Target, ribonuclease VapC from the Bacteroidota/Chlorobiota group: MILLDTHIWLWWLLGDVNLSEKERKVIDQKASTGELAISWVSVWEAEMLERKGRITLNPGFSEWIRAALATRAATLLIADTDVVIAQRELPDSFHTDPADRLIVATSILSGYPLATHDTRIADSGACNIWKP

Starting nanobody, numbered sequentially along its chain: EVQLLESGGGEVQPGGSLRLSCAASGFTFSKSMMSWYRQAPGKQREWVSVIYSPGITGYAESVKGRFTISRDNAKNTLYLQMSSLRAEDTAVYYCARYAFPAPGDDPSDLNVWGQGTLVTVKP

Predicted complex (target, then binder):
Amino acid sequence: MILLDTHIWLWWLLGDVNLSEKERKVIDQKASTGELAISWVSVWEAEMLERKGRITLNPGFSEWIRAALATRAATLLIADTDVVIAQRELPDSFHTDPADRLIVATSILSGYPLATHDTRIADSGACNIWKP
Amino acid sequence: EVQLLESGGGEVQPGGSLRLSCAASGFTFSKSMMSWYRQAPGKQREWVSVIYSPGITGYAESVKGRFTISRDNAKNTLYLQMSSLRAEDTAVYYCARYAFPAPGDDPSDLNVWGQGTLVTVKP
Repeated sequence: MILLDTHIWLWWLLGDVNLSEKERKVIDQKASTGELAISWVSVWEAEMLERKGRITLNPGFSEWIRAALATRAATLLIADTDVVIAQRELPDSFHTDPADRLIVATSILSGYPLATHDTRIADSGACNIWKP
Repeated sequence: EVQLLESGGGEVQPGGSLRLSCAASGFTFSKSMMSWYRQAPGKQREWVSVIYSPGITGYAESVKGRFTISRDNAKNTLYLQMSSLRAEDTAVYYCARYAFPAPGDDPSDLNVWGQGTLVTVKP
């Protein structure tokens, strides 16, 4: 199992070149074997990115998210009370983004390595980073 | 430039079948999620089906079991096999792909739709 952060998940679904060919090949294989996870926080983050104009989703977020989740390519993990409690134990270097804190906490509690290009997360040592 | 061209629409009787095609160019077709949408007269465009790969597909409840999405990556073509057609399936059908914006992108170029293909199911 690997946990995708929001950008890795969106780049994967949308065919974006920021996701390398090597990364895409491994993620495709893990999708076919039921070894992908995303957080519900990533669903919320995609809504905020679309609402703020950072991405464009046709015909809009609500229909797009139903299509994306209808593939069942990834297990959807709920950010419950334990995740909220766990994010409080993150180092102060993790002070900037509530969504990132919850996703990293989900990686820690699940034991799933996190796929991310964010060097602040990778350099923090807070969770195991997926290496393709 | 990204281009999508739908074809295969036409007039059919209830219970009939049609196969829609979407010819794609200008992007790496094999690496992206693709969808079919439809728009009936006077209604909002609605999602019909999605494909990432042959084993990773999804359908709107209204078409599940009647429509089959597929793709041929060697031909850069998306398909929608429609069967057991009903009057409420009458619509213009569009294929779509999505892109993540890059700096300097025109947002209108990221939401590429074809001209659509009309499916009419006679009452």

All structures and binding outcomes were predictions from modeled interfaces, not measurements.

## Design 1: position 32

Changing binder serine 32 to tyrosine gave worse predicted binding than the starting nanobody, which remained the working design. Ser32, in CDR1, had only grazed target Leu13, Leu14 and Gly15. The variant could not be placed reliably, so crowding by the larger ring was only a possible explanation.

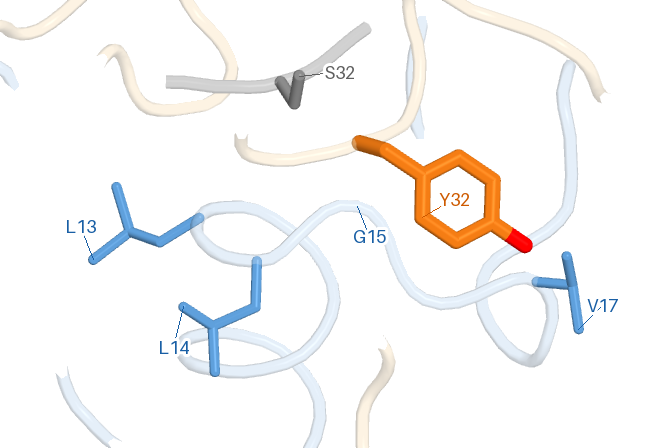
Serine 32 to tyrosine near target Leu13, Leu14 and Gly15, with the old side chain gray, the new one orange and target residues blue. Dashes in these pictures mark polar contacts in a single prediction; the text follows the consensus of the predictions, so the two can differ.

## Design 2: position 31

For lysine 31 to glutamine, predicted binding was about level, and lysine was retained. This CDR1 residue lost its salt bridge to target Glu21, gained a backbone hydrogen bond with Gly15 and still rested against Arg24. The loss and gain may have roughly canceled.

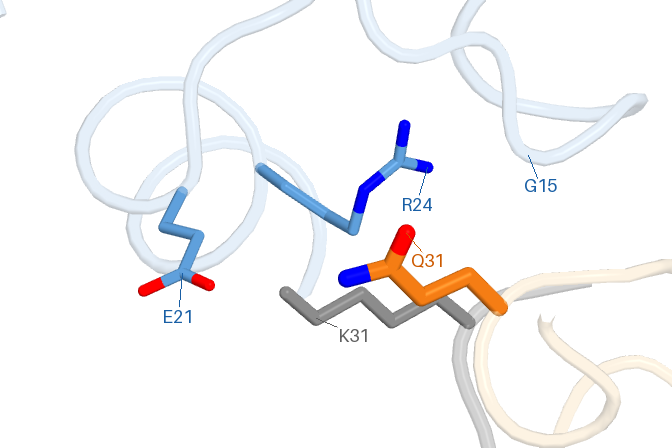
Lysine 31 to glutamine with target Gly15, Glu21 and Arg24.

## Design 3: position 52

If tested, tyrosine 52 to tryptophan would be expected to trail the working design, and it was dropped. In CDR2, Tyr52 had both packed against and hydrogen-bonded to target Trp12 and Asp28. Tryptophan is bulkier and lacks the hydroxyl, but without a dependable model neither difference could be identified as the cause.

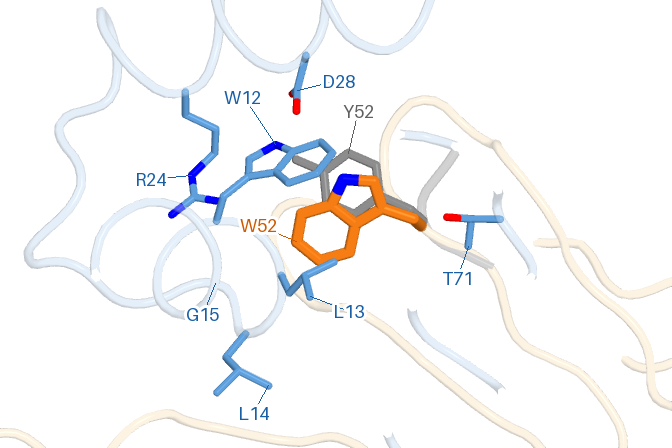
Tyrosine 52 to tryptophan among target residues including Trp12, Leu13, Arg24 and Asp28.

## Design 4: positions 58 and 100

Glycine 58 to leucine with phenylalanine 100 to tyrosine was predicted to loosen binding, and neither was kept. Gly58 in CDR2 had lightly touched target Ala70. Phe100 in CDR3 had occupied a largely nonpolar site formed by target His7, Leu10, Trp11, Leu14, Asp16 and Ile55. Burying a hydroxyl there could have been costly, but the variant's placement was uncertain and neither substitution was examined alone.

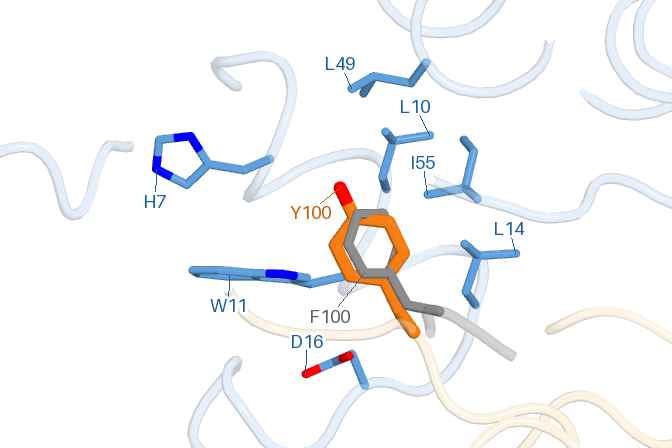
Phenylalanine 100 to tyrosine among target residues including His7, Leu10, Trp11, Leu14 and Ile55.

## Design 5: position 58

The glycine 58 to proline variant performed worse than the working design in the prediction and was set aside. Glycine's marginal contact with target Ala70 did not explain this, and no reliable complex emerged. Proline restricts the backbone and may have distorted the end of CDR2.

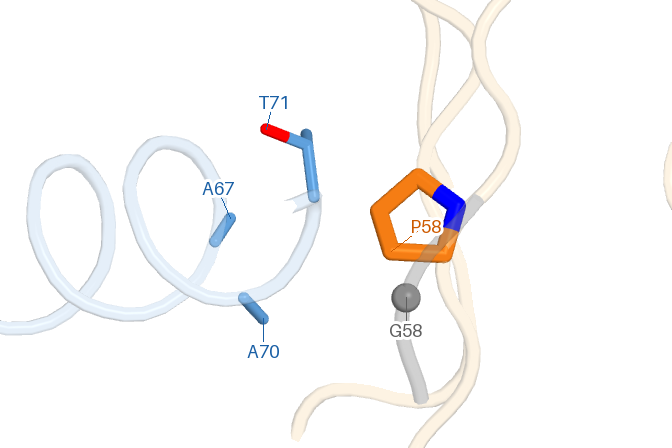
Glycine 58 to proline near target Ala67, Ala70 and Thr71.

## Design 6: position 111

With asparagine 111 to aspartate, predicted binding fell, so asparagine stayed. This CDR3 residue had only brushed target Thr56 and Asn58. Aspartate has a similar shape but adds a negative charge and removes a hydrogen-bond donor. Either might have mattered, although the new contacts could not be established.

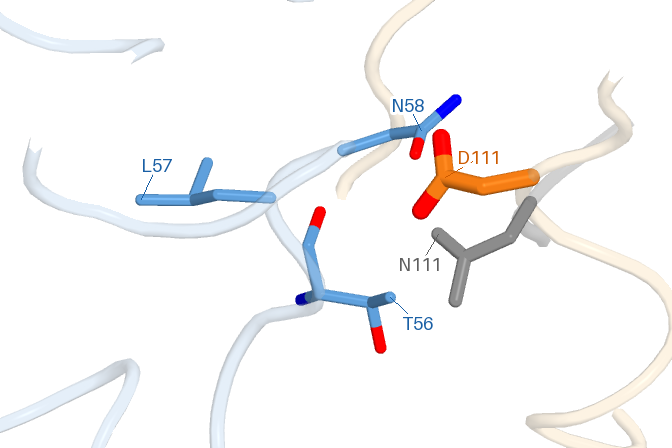
Asparagine 111 to aspartate beside target Thr56, Leu57 and Asn58.

## Design 7: position 57

Threonine 57 to tyrosine was expected to come out about level with the working design and was not adopted. Both side chains made only glancing contact with target Ala70 and Thr71, suggesting that a larger ring at this CDR2 position added little to the interface.

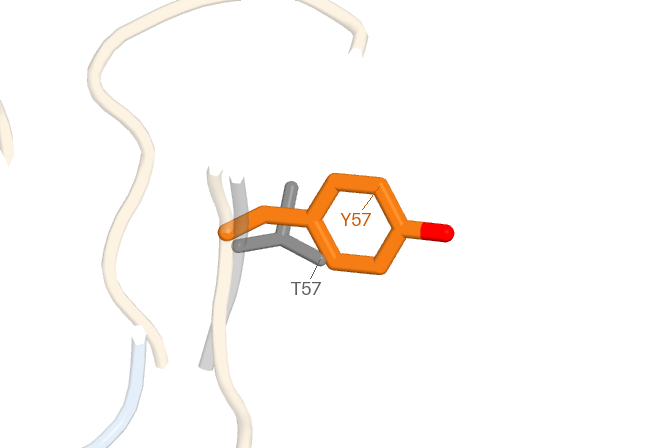
Threonine 57 to tyrosine, with no target residue close enough to be drawn.

## Design 8: position 99

Alanine 99 to threonine was predicted to bind far more tightly and entered the working design. Ala99, in CDR3, had scarcely reached target Leu14 and Thr56. Thr99 hydrogen-bonded to target Asn58, both backbone to backbone and through a side chain. Asn58 lies in a strand, and threonine's branched side chain favors an extended backbone, which may have helped the chains pair.

Elsewhere, binder Val50 gained packing with target Thr71, and binder Tyr52 with target Leu13. Binder Tyr98 shifted from target Asn58 to Pro59, while binder Met33 and Tyr37 lost packing with target Trp64 and Pro59, respectively.

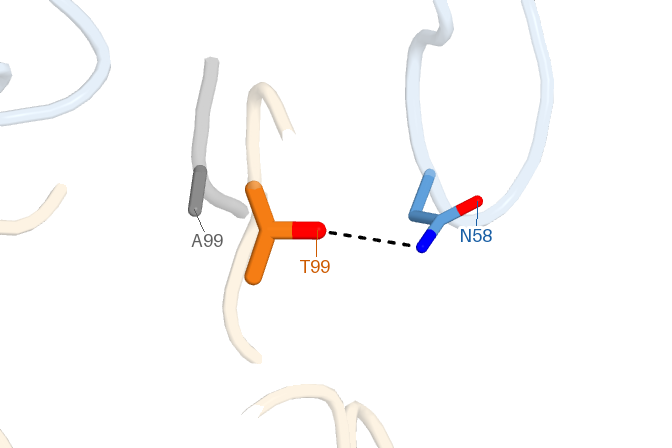
Alanine 99 to threonine with target Asn58.

## Design 9: positions 52 and 110

The variant combining tyrosine 52 to arginine and leucine 110 to aspartate performed far worse in the prediction and was discarded. Arg52 formed a salt bridge with target Asp28 and hydrogen-bonded to the Trp12 backbone, but lost tyrosine's packing against Leu13. Both it and binder Lys31 now lay near the positive charge of target Arg24. In CDR3, Leu110 had grazed target Asn58, whereas Asp110 made no lasting contact. Repulsion may have outweighed the salt bridge, although the effects of the substitutions were not separated.

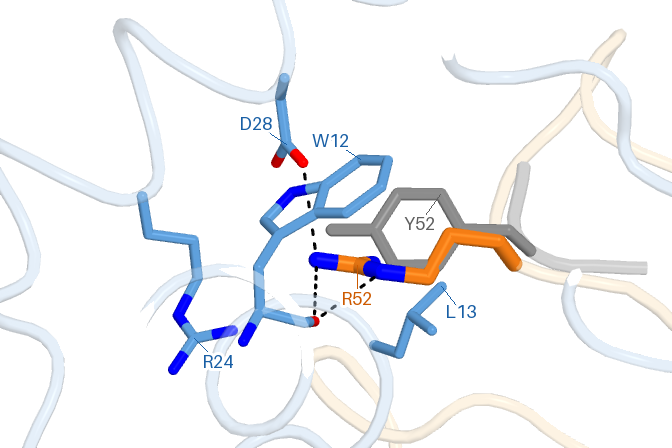
Tyrosine 52 to arginine with target Trp12, Leu13, Arg24 and Asp28.

## Design 10: positions 32 and 33

For serine 32 to leucine with methionine 33 to valine, predicted binding dropped sharply, and the working design stood. In that design, Ser32 had no persistent target contact, while Met33 lay against target Ala68. The variant could not be positioned with confidence. Valine may have lacked methionine's reach, or leucine may have crowded CDR1.

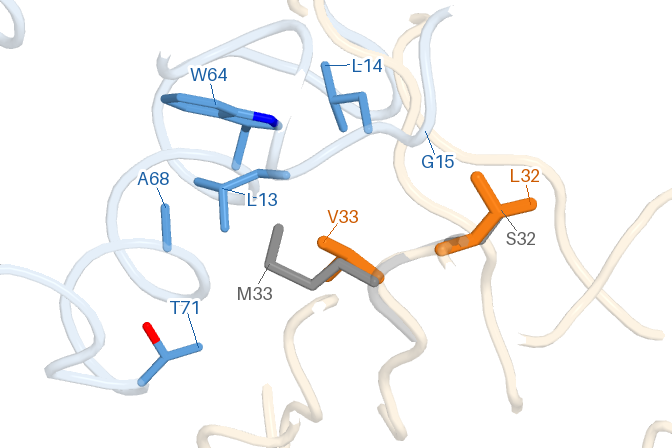
Serine 32 to leucine and methionine 33 to valine, laid onto the earlier design's pose near target Leu13, Leu14, Trp64 and Ala68.

## Design 11: position 54

If tested, proline 54 to methionine would be expected to fall far behind the working design, which was left unchanged. Pro54, in CDR2, had made no consistent contact with the target, and the variant yielded no trustworthy complex. The contacts therefore did not explain the loss.

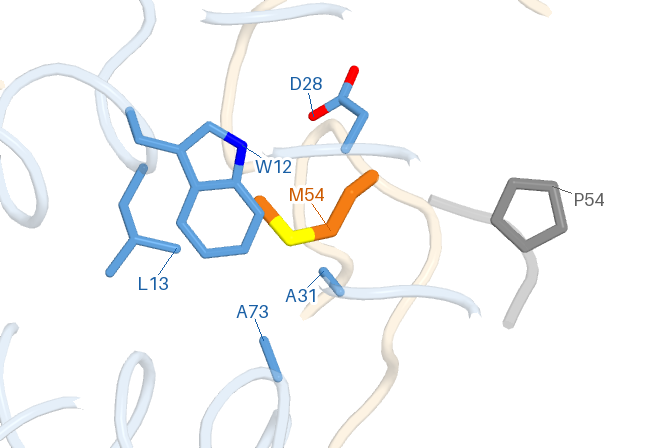
Proline 54 to methionine, laid onto the earlier design's pose near target Trp12, Asp28 and Ala31.

## Design 12: position 101

Proline 101 to serine gave much tighter predicted binding and was carried forward alongside Thr99. Pro101 had rested against target Thr56, whereas Ser101 formed a backbone-to-backbone hydrogen bond with it. Unlike proline, serine has a backbone NH and readily adopts an extended shape. This plausibly let CDR3 continue its pairing along the target strand that Thr99 already engaged.

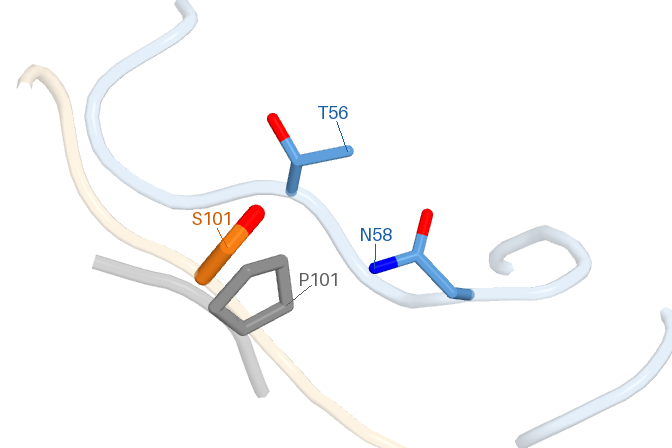
Proline 101 to serine with target Thr56 and Asn58.

## Design 13: position 32

The serine 32 to tryptophan variant was predicted to perform far worse than the working design and was rejected. Trp32 packed against target Leu14 and Gly15, which serine had only skimmed, so closer contact brought no net benefit. Together with the tyrosine and leucine variants, this suggested that the position had little room for bulk.

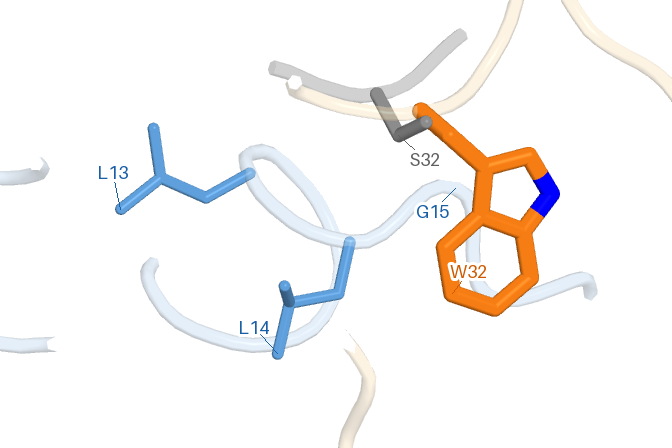
Serine 32 to tryptophan beside target Leu13, Leu14 and Gly15.

## Design 14: positions 33 and 98

With methionine 33 to tyrosine and tyrosine 98 to glycine, computed binding fell steeply, and neither was retained. Met33 had packed against target Leu13, Ala67 and Ala68 and shared a backbone hydrogen bond with Leu13. Tyr98, in CDR3, had covered target Pro59, Trp64 and Ala67. No reliable placement was found. Glycine would remove that aromatic packing, and a rigid ring might fit poorly in place of flexible methionine, but the loss could not be assigned to either.

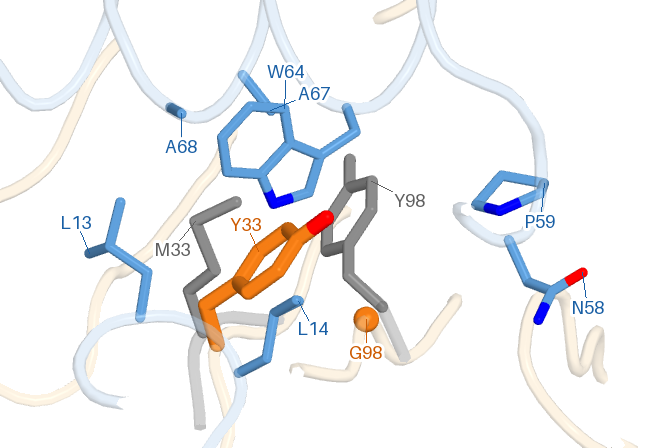
Methionine 33 to tyrosine and tyrosine 98 to glycine, laid onto the earlier design's pose near target Leu13, Pro59, Trp64 and Ala67.

## Design 15: positions 52 and 54

Tyrosine 52 to isoleucine with proline 54 to methionine was expected to come out ahead of the working design, and both were adopted. Ile52 kept the packing against target Trp12 and Leu13 but gave up tyrosine's hydrogen bonds, while Met54 reached target Asp28 and Ser32. Binder Met33 gained packing with target Leu14. Against this, binder Lys31 and Met33 lost backbone hydrogen bonds to target Gly15 and Leu13, respectively, Lys31 approached the like charge of target Arg24, and binder Val50 no longer packed against target Thr71.

Met54 had been strongly unfavorable alongside Tyr52, so the smaller isoleucine may have made room for it. However, Ser101 had also been added in the meantime, and Ile52 was never examined alone.

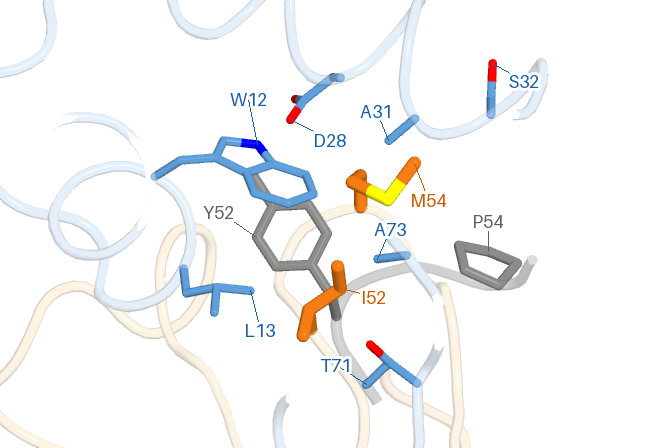
Tyrosine 52 to isoleucine and proline 54 to methionine with target residues including Trp12, Leu13, Asp28 and Ser32.

## Final design and target preferences

Design 15 ranked best overall, with far better predicted binding than the start and a confidently modeled interface. It carried tyrosine 52 to isoleucine, proline 54 to methionine, alanine 99 to threonine and proline 101 to serine.

Final sequence: EVQLLESGGGEVQPGGSLRLSCAASGFTFSKSMMSWYRQAPGKQREWVSVIISMGITGYAESVKGRFTISRDNAKNTLYLQMSSLRAEDTAVYYCARYTFSAPGDDPSDLNVWGQGTLVTVKP

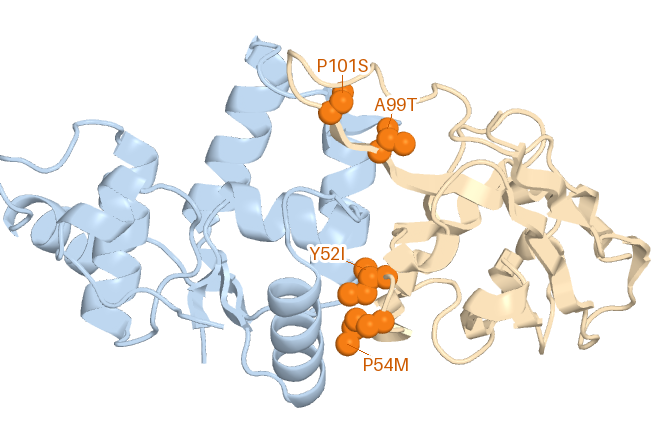
The whole final complex, with the target pale blue, the binder pale orange and side chains that differ from the start as orange spheres.

Above all, the predictions favored a CDR3 able to pair its backbone with the target strand from Thr56 to Asn58, using small polar residues such as Thr99 and Ser101. Aromatic side chains accompanied this pairing, with binder Phe100 in the site around target Leu10, Trp11, Leu14 and Ile55, and binder Tyr98 against target Pro59, Trp64 and Ala67.

Against the target helices, the predictions favored nonpolar packing from a flexible Met33 and from Ile52 and Met54 taken together. Binder Trp47, Val50 and Ile56 added to this surface but were never varied. Lys31 supplied a salt bridge to target Glu21, although glutamine served about as well in the starting design.

On the binder, the predictions disfavored bulk at position 32, proline at 58 or 101, tryptophan at 52, aspartate at 111, and methionine at 54 while Tyr52 remained. With less certainty, because they appeared only in paired substitutions, the changes to avoid also included adding positive charge near target Arg24 and replacing binder Met33, Tyr98 or Phe100.